Student: The target is a BLUF domain-containing protein from Caulobacteraceae: MLYRVVFVSEMIGGANNTTQSLAEILGASERNNRRDEIGSAMLFHEGEAAQVIEGARADLDRLMSRLWKDPRHHNIRVLDDRPVMQRRMREPARLCALSDRQAADILRGRRLSDLSSAGLEKLLSCEHVRMAA

The starting minibinder is: SVEKYINMSEEDLKEYLKGMSDKERFDELLNLLAELQQGKYVDPEKFKVLQKVVRGLMEGMGDSEKDIEKMMKLFRKERKYVKEKQEKAKQ

Co-folded model of the target and the binder:
């Protein structure tokens, strides 16, 4: 049975120190999710991270247990956790980026944590490329 | 995107990156990684420029050499993965 989980969290260290967390999180996600056949998409914005993960119940439960213990993630909130019929997250660690223009148009001053699970899932399913400045 | 950096001298690149805020540097780092995942910088010459830019962004944010090397390892793995996907798509 395939499940999809939508969650948000805060990144410890603030904007000035988030590159350390980013490299470790993406590296670990690539290795672990590829091994466990977990699909994942991530978006980082203004000190928050939003993620959609997709896979087998036991594998997702182990991943979430690791995240709850990870000092780089703070205030993890699960917004949705449901069975699904079709895989939509096919990459182990897909990074979504928002240009300043996209962020202004879509978020309108809201934080990622202010969006609904449906809004986050839609945002993370889009294959938008950040526009060159 | 790496295209704006390709024609810069090392001196011009350093000056451009030095003028960025840490927020701009972090946002550009995210953008470059996302573009790599989508296949933009697999070419060896473009990837060399990408690595120089990523290093400059991280040095500007005060990242240690250890953390820069960790990020470079991530970029190399992503490039390898993207190349493998592109080769399979041609078959």
């Amino acid at each position: 049975m395939l499940y999809r989980v939508v969650f948000v969290s805060e990144m410890i260290g603030g904007a000035n120190n988030t590159t350390q967390s980013l490299a470790e999180i993406l590296g670990a996600s690539e290795r672990n999710n590829r091994r466990d056949e977990i699909g994942s998409a991530m978006l980082f914005h203004e000190g928050e991270a939003a993620q959609v993960i997709e896979g087998a119940r036991a594998d997702l439960d182990r991943l979430m247990s690791r995240l709850w213990k990870d000092p780089r993630h703070h205030n993890i909130r699960v917004l949705d956790d449901r069975p699904v019929m079709q895989r939509r997250m096919r990459e182990p660690a897909r990074l979504c980026a928002l240009s300043d223009r996209q962020a202004a148009d879509i978020l309108r001053g809201r934080r990622l944590s202010d969006l609904s699970s449906a809004g986050l899932e839609k945002l993370l399913s889009c294959e938008h490329v950040r526009m060159a400045a | 995107s790496v295209e704006k950096y390709i024609n810069m001298s090392e001196e011009d690149l350093k000056e451009y990156l030095k003028g960025m805020s840490d927020k701009e540097r972090f946002d550009e780092l995210l953008n470059l990684l996302a573009e790599l995942q989508q296949g933009k910088y697999v070419d060896p010459e473009k990837f060399k420029v990408l690595q120089k830019v990523v290093r400059g962004l991280m040095e500007g944010m005060g990242d240690s050499e250890k953390d820069i090397e960790k990020m470079m390892k991530l970029f190399r793995k992503e490039r390898k993965y993207v190349k493998e996907k592109q080769e399979k798509a041609k078959q």

Tutor: All structures and effects on binding here are computed, not measured.

Student: What does the first mutant, with Q37M and M71Y in the binder, do to the strength of the complex?

Tutor: It is predicted to weaken it greatly, so the starting design remains our baseline. Q37, on binder helix 2, hydrogen-bonds to the backbone of target A93 and L95, while M71, on helix 4, rests against target L22 and A23. Methionine cannot reproduce those bonds and tyrosine needs more room, so either replacement could be responsible. The mutant has no reliable bound arrangement to inspect.

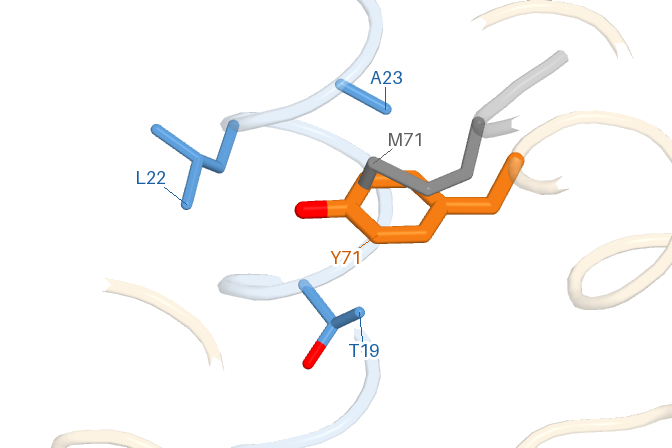
Binder M71Y beside target T19, L22 and A23, with the old side chain gray, the new one orange and target residues blue. Each close-up shows one of several predicted models, with close polar atoms joined by dashes; only those that persist from model to model count as bonds in the text.

Student: Is K4G with D27L harmful or helpful to the complex?

Tutor: Very harmful, in the prediction. Binder K4 makes no lasting target contact, and D27 lies near the similarly charged target D100. Removing that repulsion sounds useful, yet the mutant cannot be placed with confidence. The contacts don't explain it.

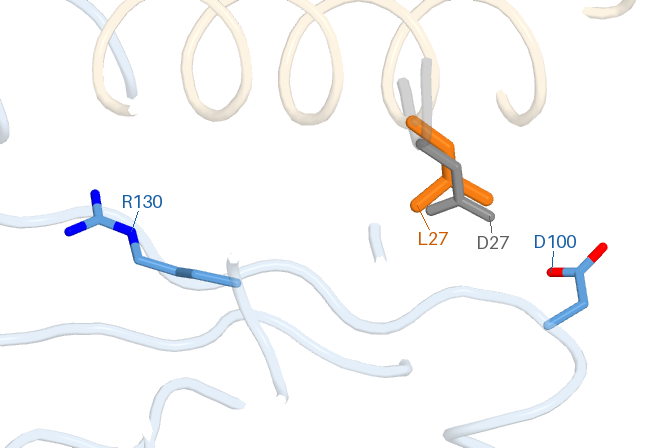
Binder D27L with target D100 and R130.

Student: What's the verdict on L29Q with Y81Q?

Tutor: Neutral: predicted binding hardly changes. Binder L29 gives up its packing against target T19, and Y81 loses target R34 and a hydrogen bond to E91. The glutamines only graze the target, but the binder shifts and picks up contacts with target A97 and D100, which may compensate.

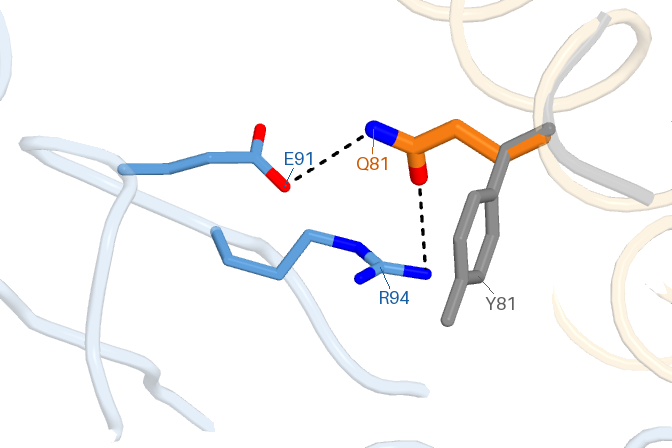
Binder Y81Q near target E91 and R94, with the old binder superimposed on the new pose.

Student: What does Q38N do to the strength of the complex?

Tutor: Nothing notable is predicted. Binder Q38 just brushes target R94 and V129. The shorter asparagine hydrogen-bonds to R94, but a bond at the rim may be worth little more than the bonds to water it replaces.

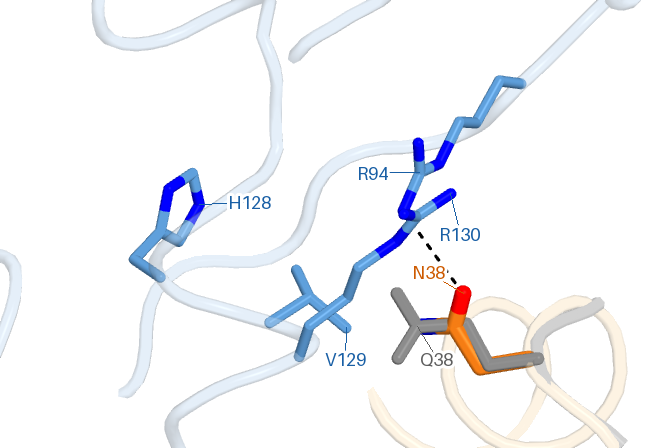
Binder Q38N with target R94, H128, V129 and R130.

Student: Is N31Y harmful or helpful?

Tutor: Neither; it is modelled as roughly neutral. Binder N31 lightly touches target A97, whereas tyrosine lies against both A97 and S99. Covering more surface here brings no evident reward.

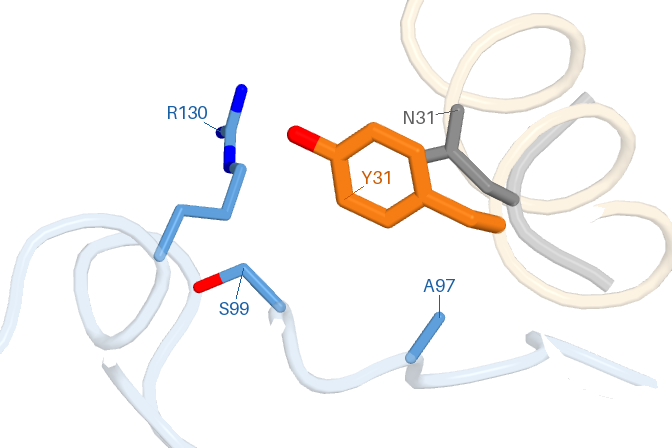
Binder N31Y with target A97, S99 and R130.

Student: What's the verdict on K48L?

Tutor: Neutral, with computed binding about the same. Neither lysine nor leucine at this position on binder helix 3 keeps in contact with the target, which probably explains the indifference.

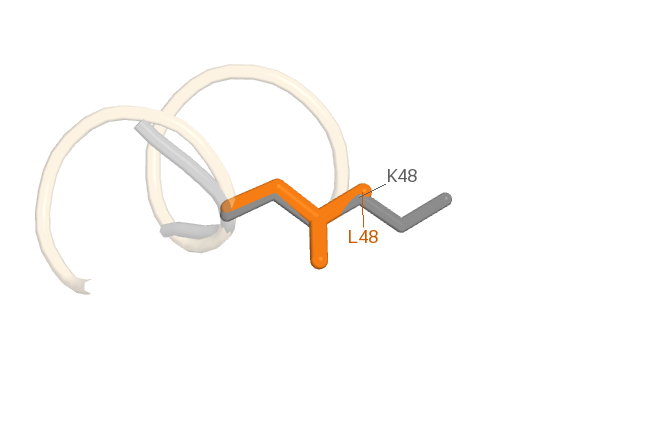
Binder K48L, with no target residue near enough to draw.

Student: What does Q38S do to the complex?

Tutor: Nothing notable to its predicted strength. Serine loses the glutamine's faint contacts with target R94 and V129, suggesting that they contribute little. None of these neutral mutants is carried forward.

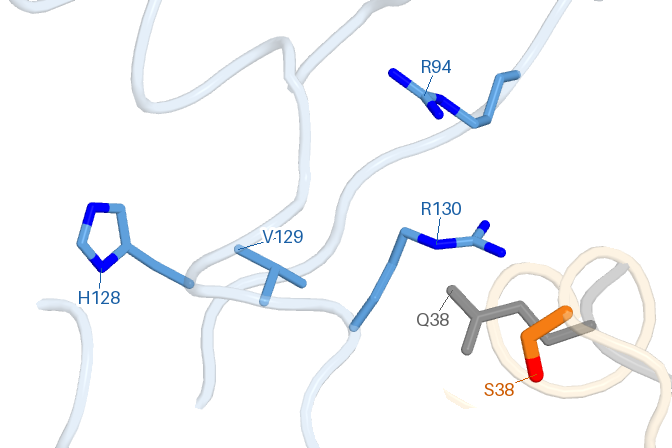
Binder Q38S with target R94, H128, V129 and R130.

Student: Is Q37D harmful or helpful?

Tutor: Harmful to predicted binding. The hydrogen bonds to the backbone of target A93 and L95 disappear, the binder moves, and the aspartate ends up against target V129. Glutamine can both donate and accept hydrogen bonds, while the shorter, charged aspartate only accepts them, so it probably cannot serve this stretch of backbone.

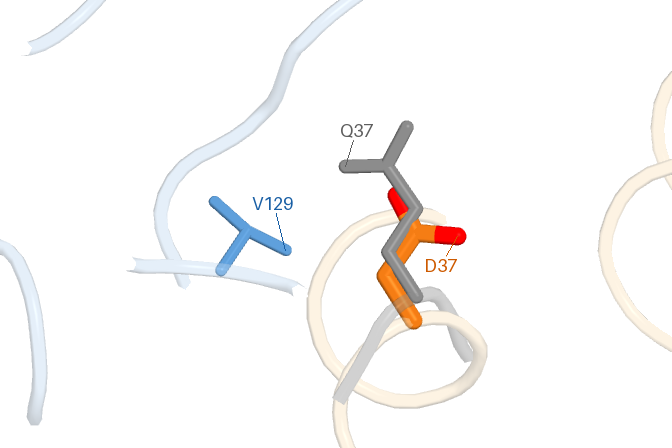
Binder Q37D near target V129, with the old binder superimposed on the new pose.

Student: What's the verdict on L74M?

Tutor: Unfavourable, with weaker binding expected. Both side chains reach from binder helix 4 to target L26, so the contacts offer no clear cause. Branched leucine may simply fit better than the more flexible methionine.

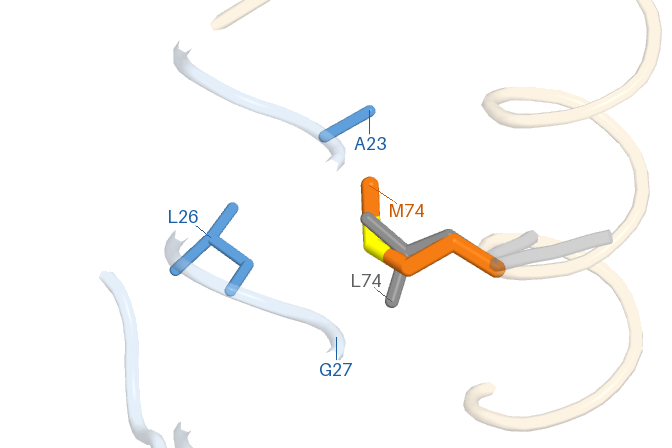
Binder L74M with target A23, L26 and G27.

Student: What does M71T do to the strength of the complex?

Tutor: Weakens it, according to the prediction. Binder M71 nestles against target L22 and A23, while threonine only skims T19 and A23. The binder also shifts, and its M61 loses target T19. A short, polar side chain seems unable to fill the methionine's place.

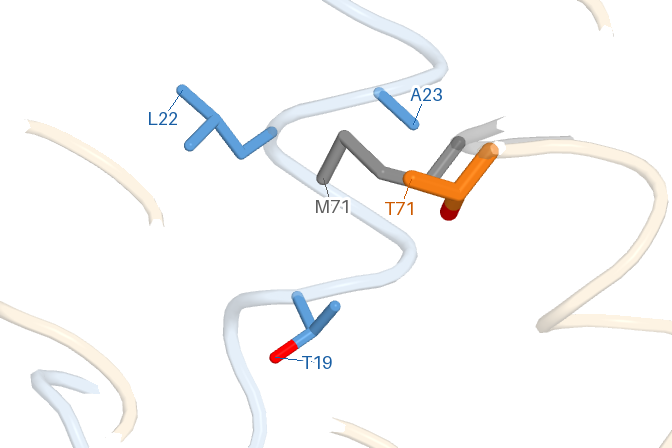
Binder M71T with target T19, L22 and A23.

Student: Is M71Y on its own harmful or helpful?

Tutor: It is predicted to be very harmful. With the methionine's packing on target L22 and A23 replaced, no dependable binding mode emerges. Threonine appears too small here, and tyrosine too bulky and rigid. This replacement could account for the first mutant's result, though that doesn't show Q37M to be harmless.

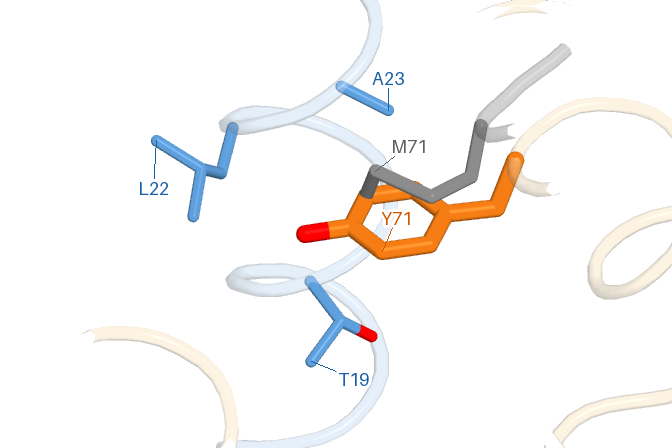
Binder M71Y with target T19, L22 and A23.

Student: What's the verdict on L33P?

Tutor: Strongly unfavourable for modelled binding. Binder L33 sits within helix 2 against target L95, and the mutant's placement is uncertain. Proline lacks the backbone hydrogen that a helix relies on, so it probably distorts helix 2 as well as removing the leucine's contact.

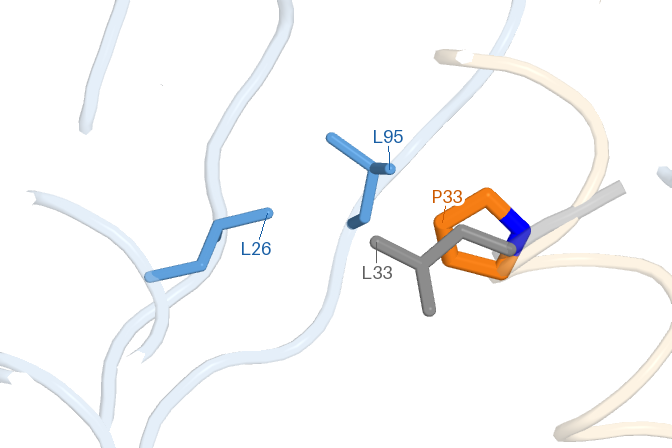
Binder L33P near target L26 and L95, with the mutant superimposed on the baseline's pose.

Student: What does A34L do to the strength of the complex?

Tutor: The predicted complex is much weaker. Binder A34 only just meets target L95 and A97, and with leucine there is no convincing docked structure. A light contact needn't mean spare room: alanine may be what lets helix 2 approach closely.

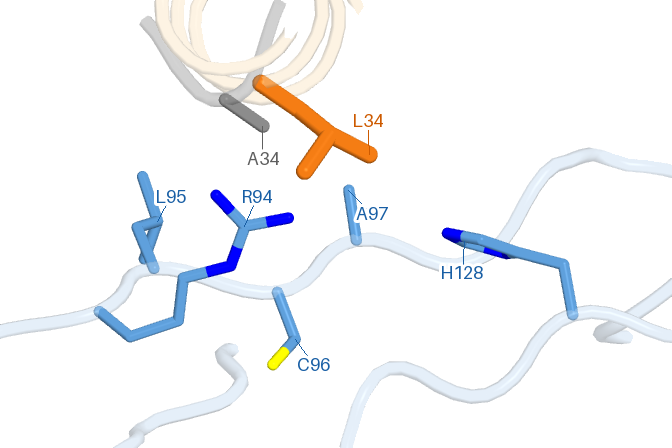
Binder A34L with target R94, L95, C96, A97 and H128.

Student: Is L30F harmful or helpful?

Tutor: Helpful to predicted binding, and this mutant becomes the baseline. Binder L30 contacts target L22, F44 and L95. Phenylalanine keeps those and also reaches M42 and L43 on a target strand, apparently filling a hydrophobic hollow more completely. The binder resettles, so that its F26 meets target F44, and its D27 and N31 hydrogen-bond to the backbone of target E46 and L98, respectively.

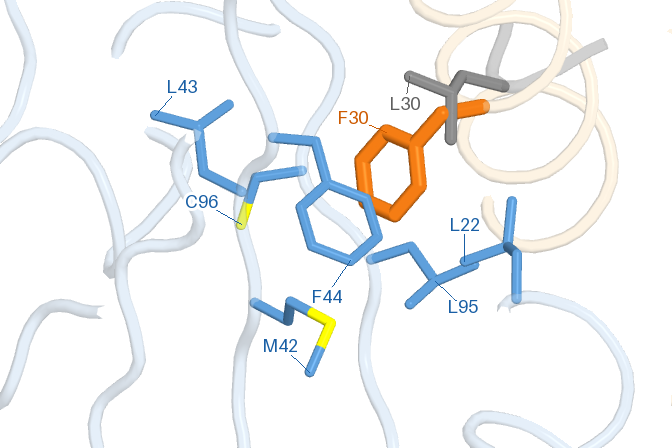
Binder L30F with target L22, M42, L43, F44, L95 and C96.

Student: What's the verdict on adding D27K and N31I?

Tutor: Favourable: computed binding improves, and both join L30F in the baseline. Binder D27 had contact with target H45 and the backbone bond to E46, whereas lysine forms a salt bridge with target D100. Isoleucine at binder position 31 gives up the bond to target L98 but stays against A97, a nonpolar partner that suits it. The charge pairing is a plausible cause, but the replacements arrive together, so neither can take the credit alone.

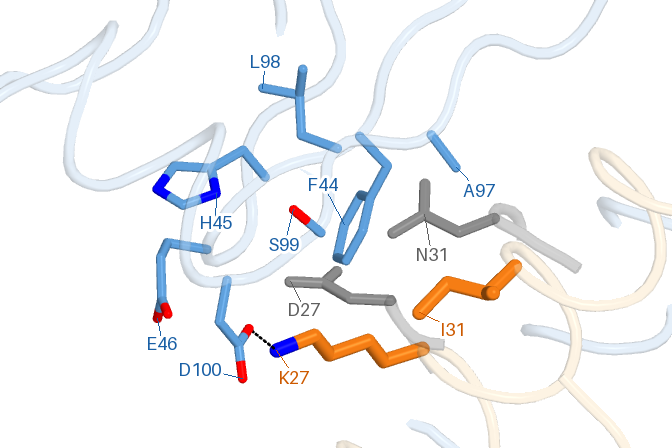
Binder D27K and N31I with target H45, E46, A97, L98 and D100.

Student: What do D22Y and A34W together do to the complex?

Tutor: They are expected to weaken it severely. In the baseline, binder D22 lies against target A15, and binder A34 against target L95. The mutant has no trustworthy placement. Crowding by tryptophan would agree with the A34L result, although D22Y may contribute too.

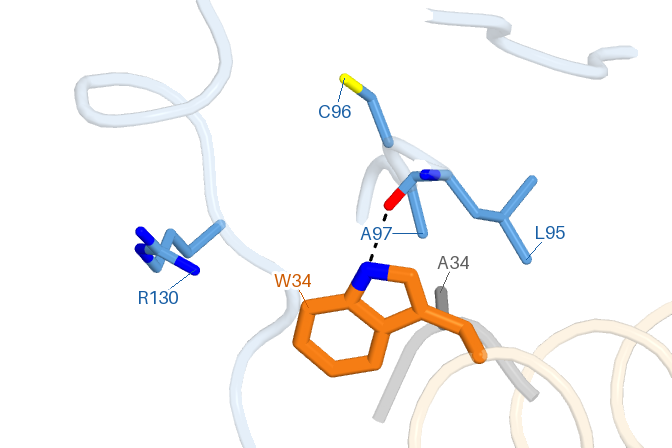
Binder A34W with target L95, C96, A97 and R130.

Student: Is Q38M harmful or helpful?

Tutor: Very harmful, as modelled. Binder Q38 has no persistent contact in this baseline. Methionine reaches target R130, while elsewhere binder D63, L74 and F75 lose their packing against target T19, A23 and L26, respectively. Perhaps the new contact comes at the expense of that target helix, but the size of the drop is hard to explain.

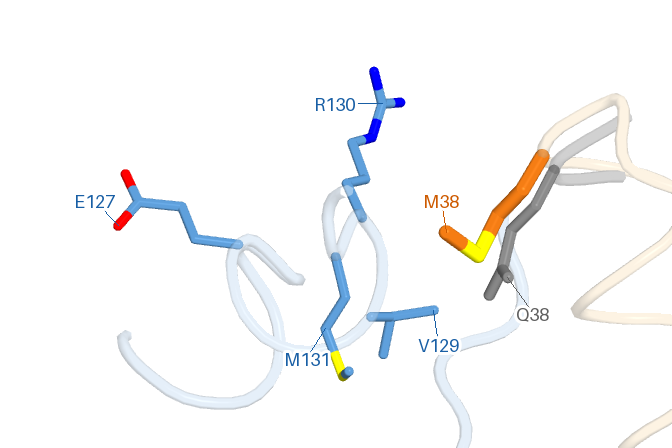
Binder Q38M with target E127, V129, R130 and M131.

Student: What's the verdict on F30Y with L74F?

Tutor: Unfavourable, with far weaker binding predicted. The tyrosine hydrogen-bonds to the backbone of target M42, F44 and C96, but lacks phenylalanine's packing against M42 and L43. Binder F74 keeps target L26 and loses A23, and neighbouring binder F75 loses target L26. Burying a hydroxyl may cost more than its bonds repay, or the ring at 74 may crowd helix 4. This mutant cannot separate the two.

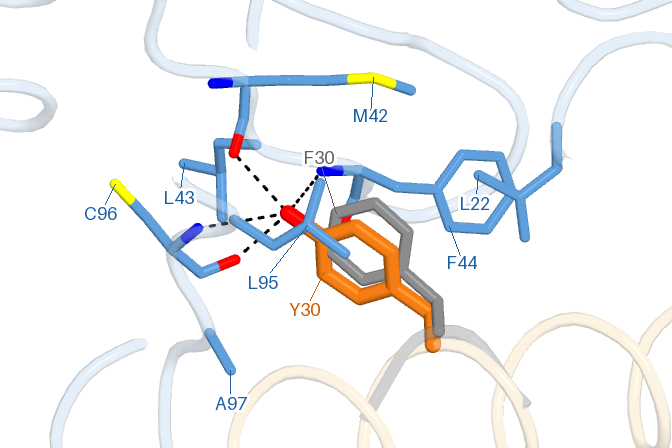
Binder F30Y with target M42, L43, F44, L95 and C96.

Student: What does L33I do to the strength of the complex?

Tutor: Strengthens it in the prediction, so it enters the baseline. Leucine and isoleucine both contact target L22, L26 and L95, so the partners alone don't explain the gain. Moving the branch closer to the backbone may give a snugger fit among those leucines.

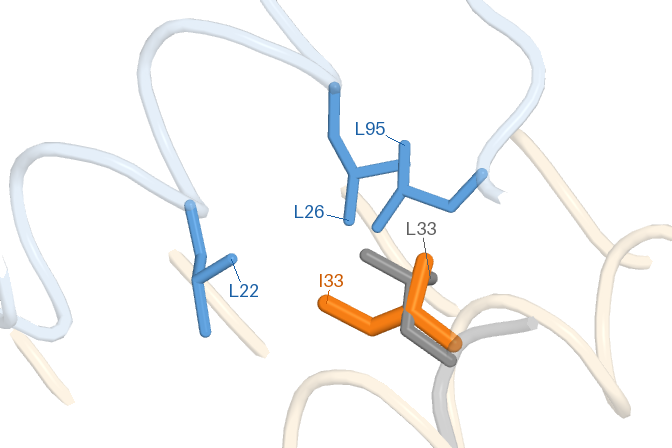
Binder L33I with target L22, L26 and L95.

Student: Which design comes out best overall?

Tutor: The one carrying D27K, L30F, N31I and L33I, which has a confidently modelled interface and is predicted to bind far better than the start: SVEKYINMSEEDLKEYLKGMSDKERFKELFILIAELQQGKYVDPEKFKVLQKVVRGLMEGMGDSEKDIEKMMKLFRKERKYVKEKQEKAKQ

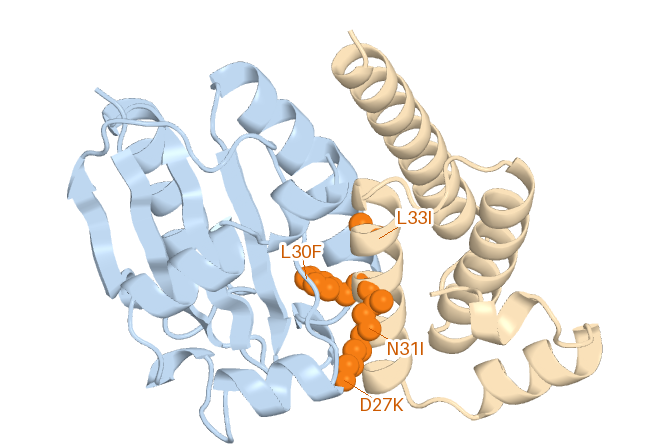
The whole final complex, with the target pale blue, the binder pale orange and the side chains that differ from the start as orange spheres.

Student: So what does this target want from a binder?

Tutor: The predictions favour a closely fitted hydrophobic face on binder helix 2. That means phenylalanine at 30 against target M42, L43, F44 and L95, isoleucine at 33 among target L22, L26 and L95, and a small alanine at 34. Around that core, they favour glutamine at binder position 37 to bond with the target backbone, and lysine at 27 together with isoleucine at 31, facing target D100 and A97. On binder helix 4, they prefer M71 and L74 along target L22, A23 and L26.

They disfavour proline at binder position 33, bulk at 34, aspartate at 37, threonine or tyrosine at 71, and methionine at 74, as well as the pairs K4G with D27L and F30Y with L74F. Position 38 tolerates small polar side chains in the starting design, while methionine there is costly in a later baseline. Extra contacts or hydrogen bonds alone are a poor guide: predicted binding seems to depend on each side chain's shape and polarity suiting its own patch of the target.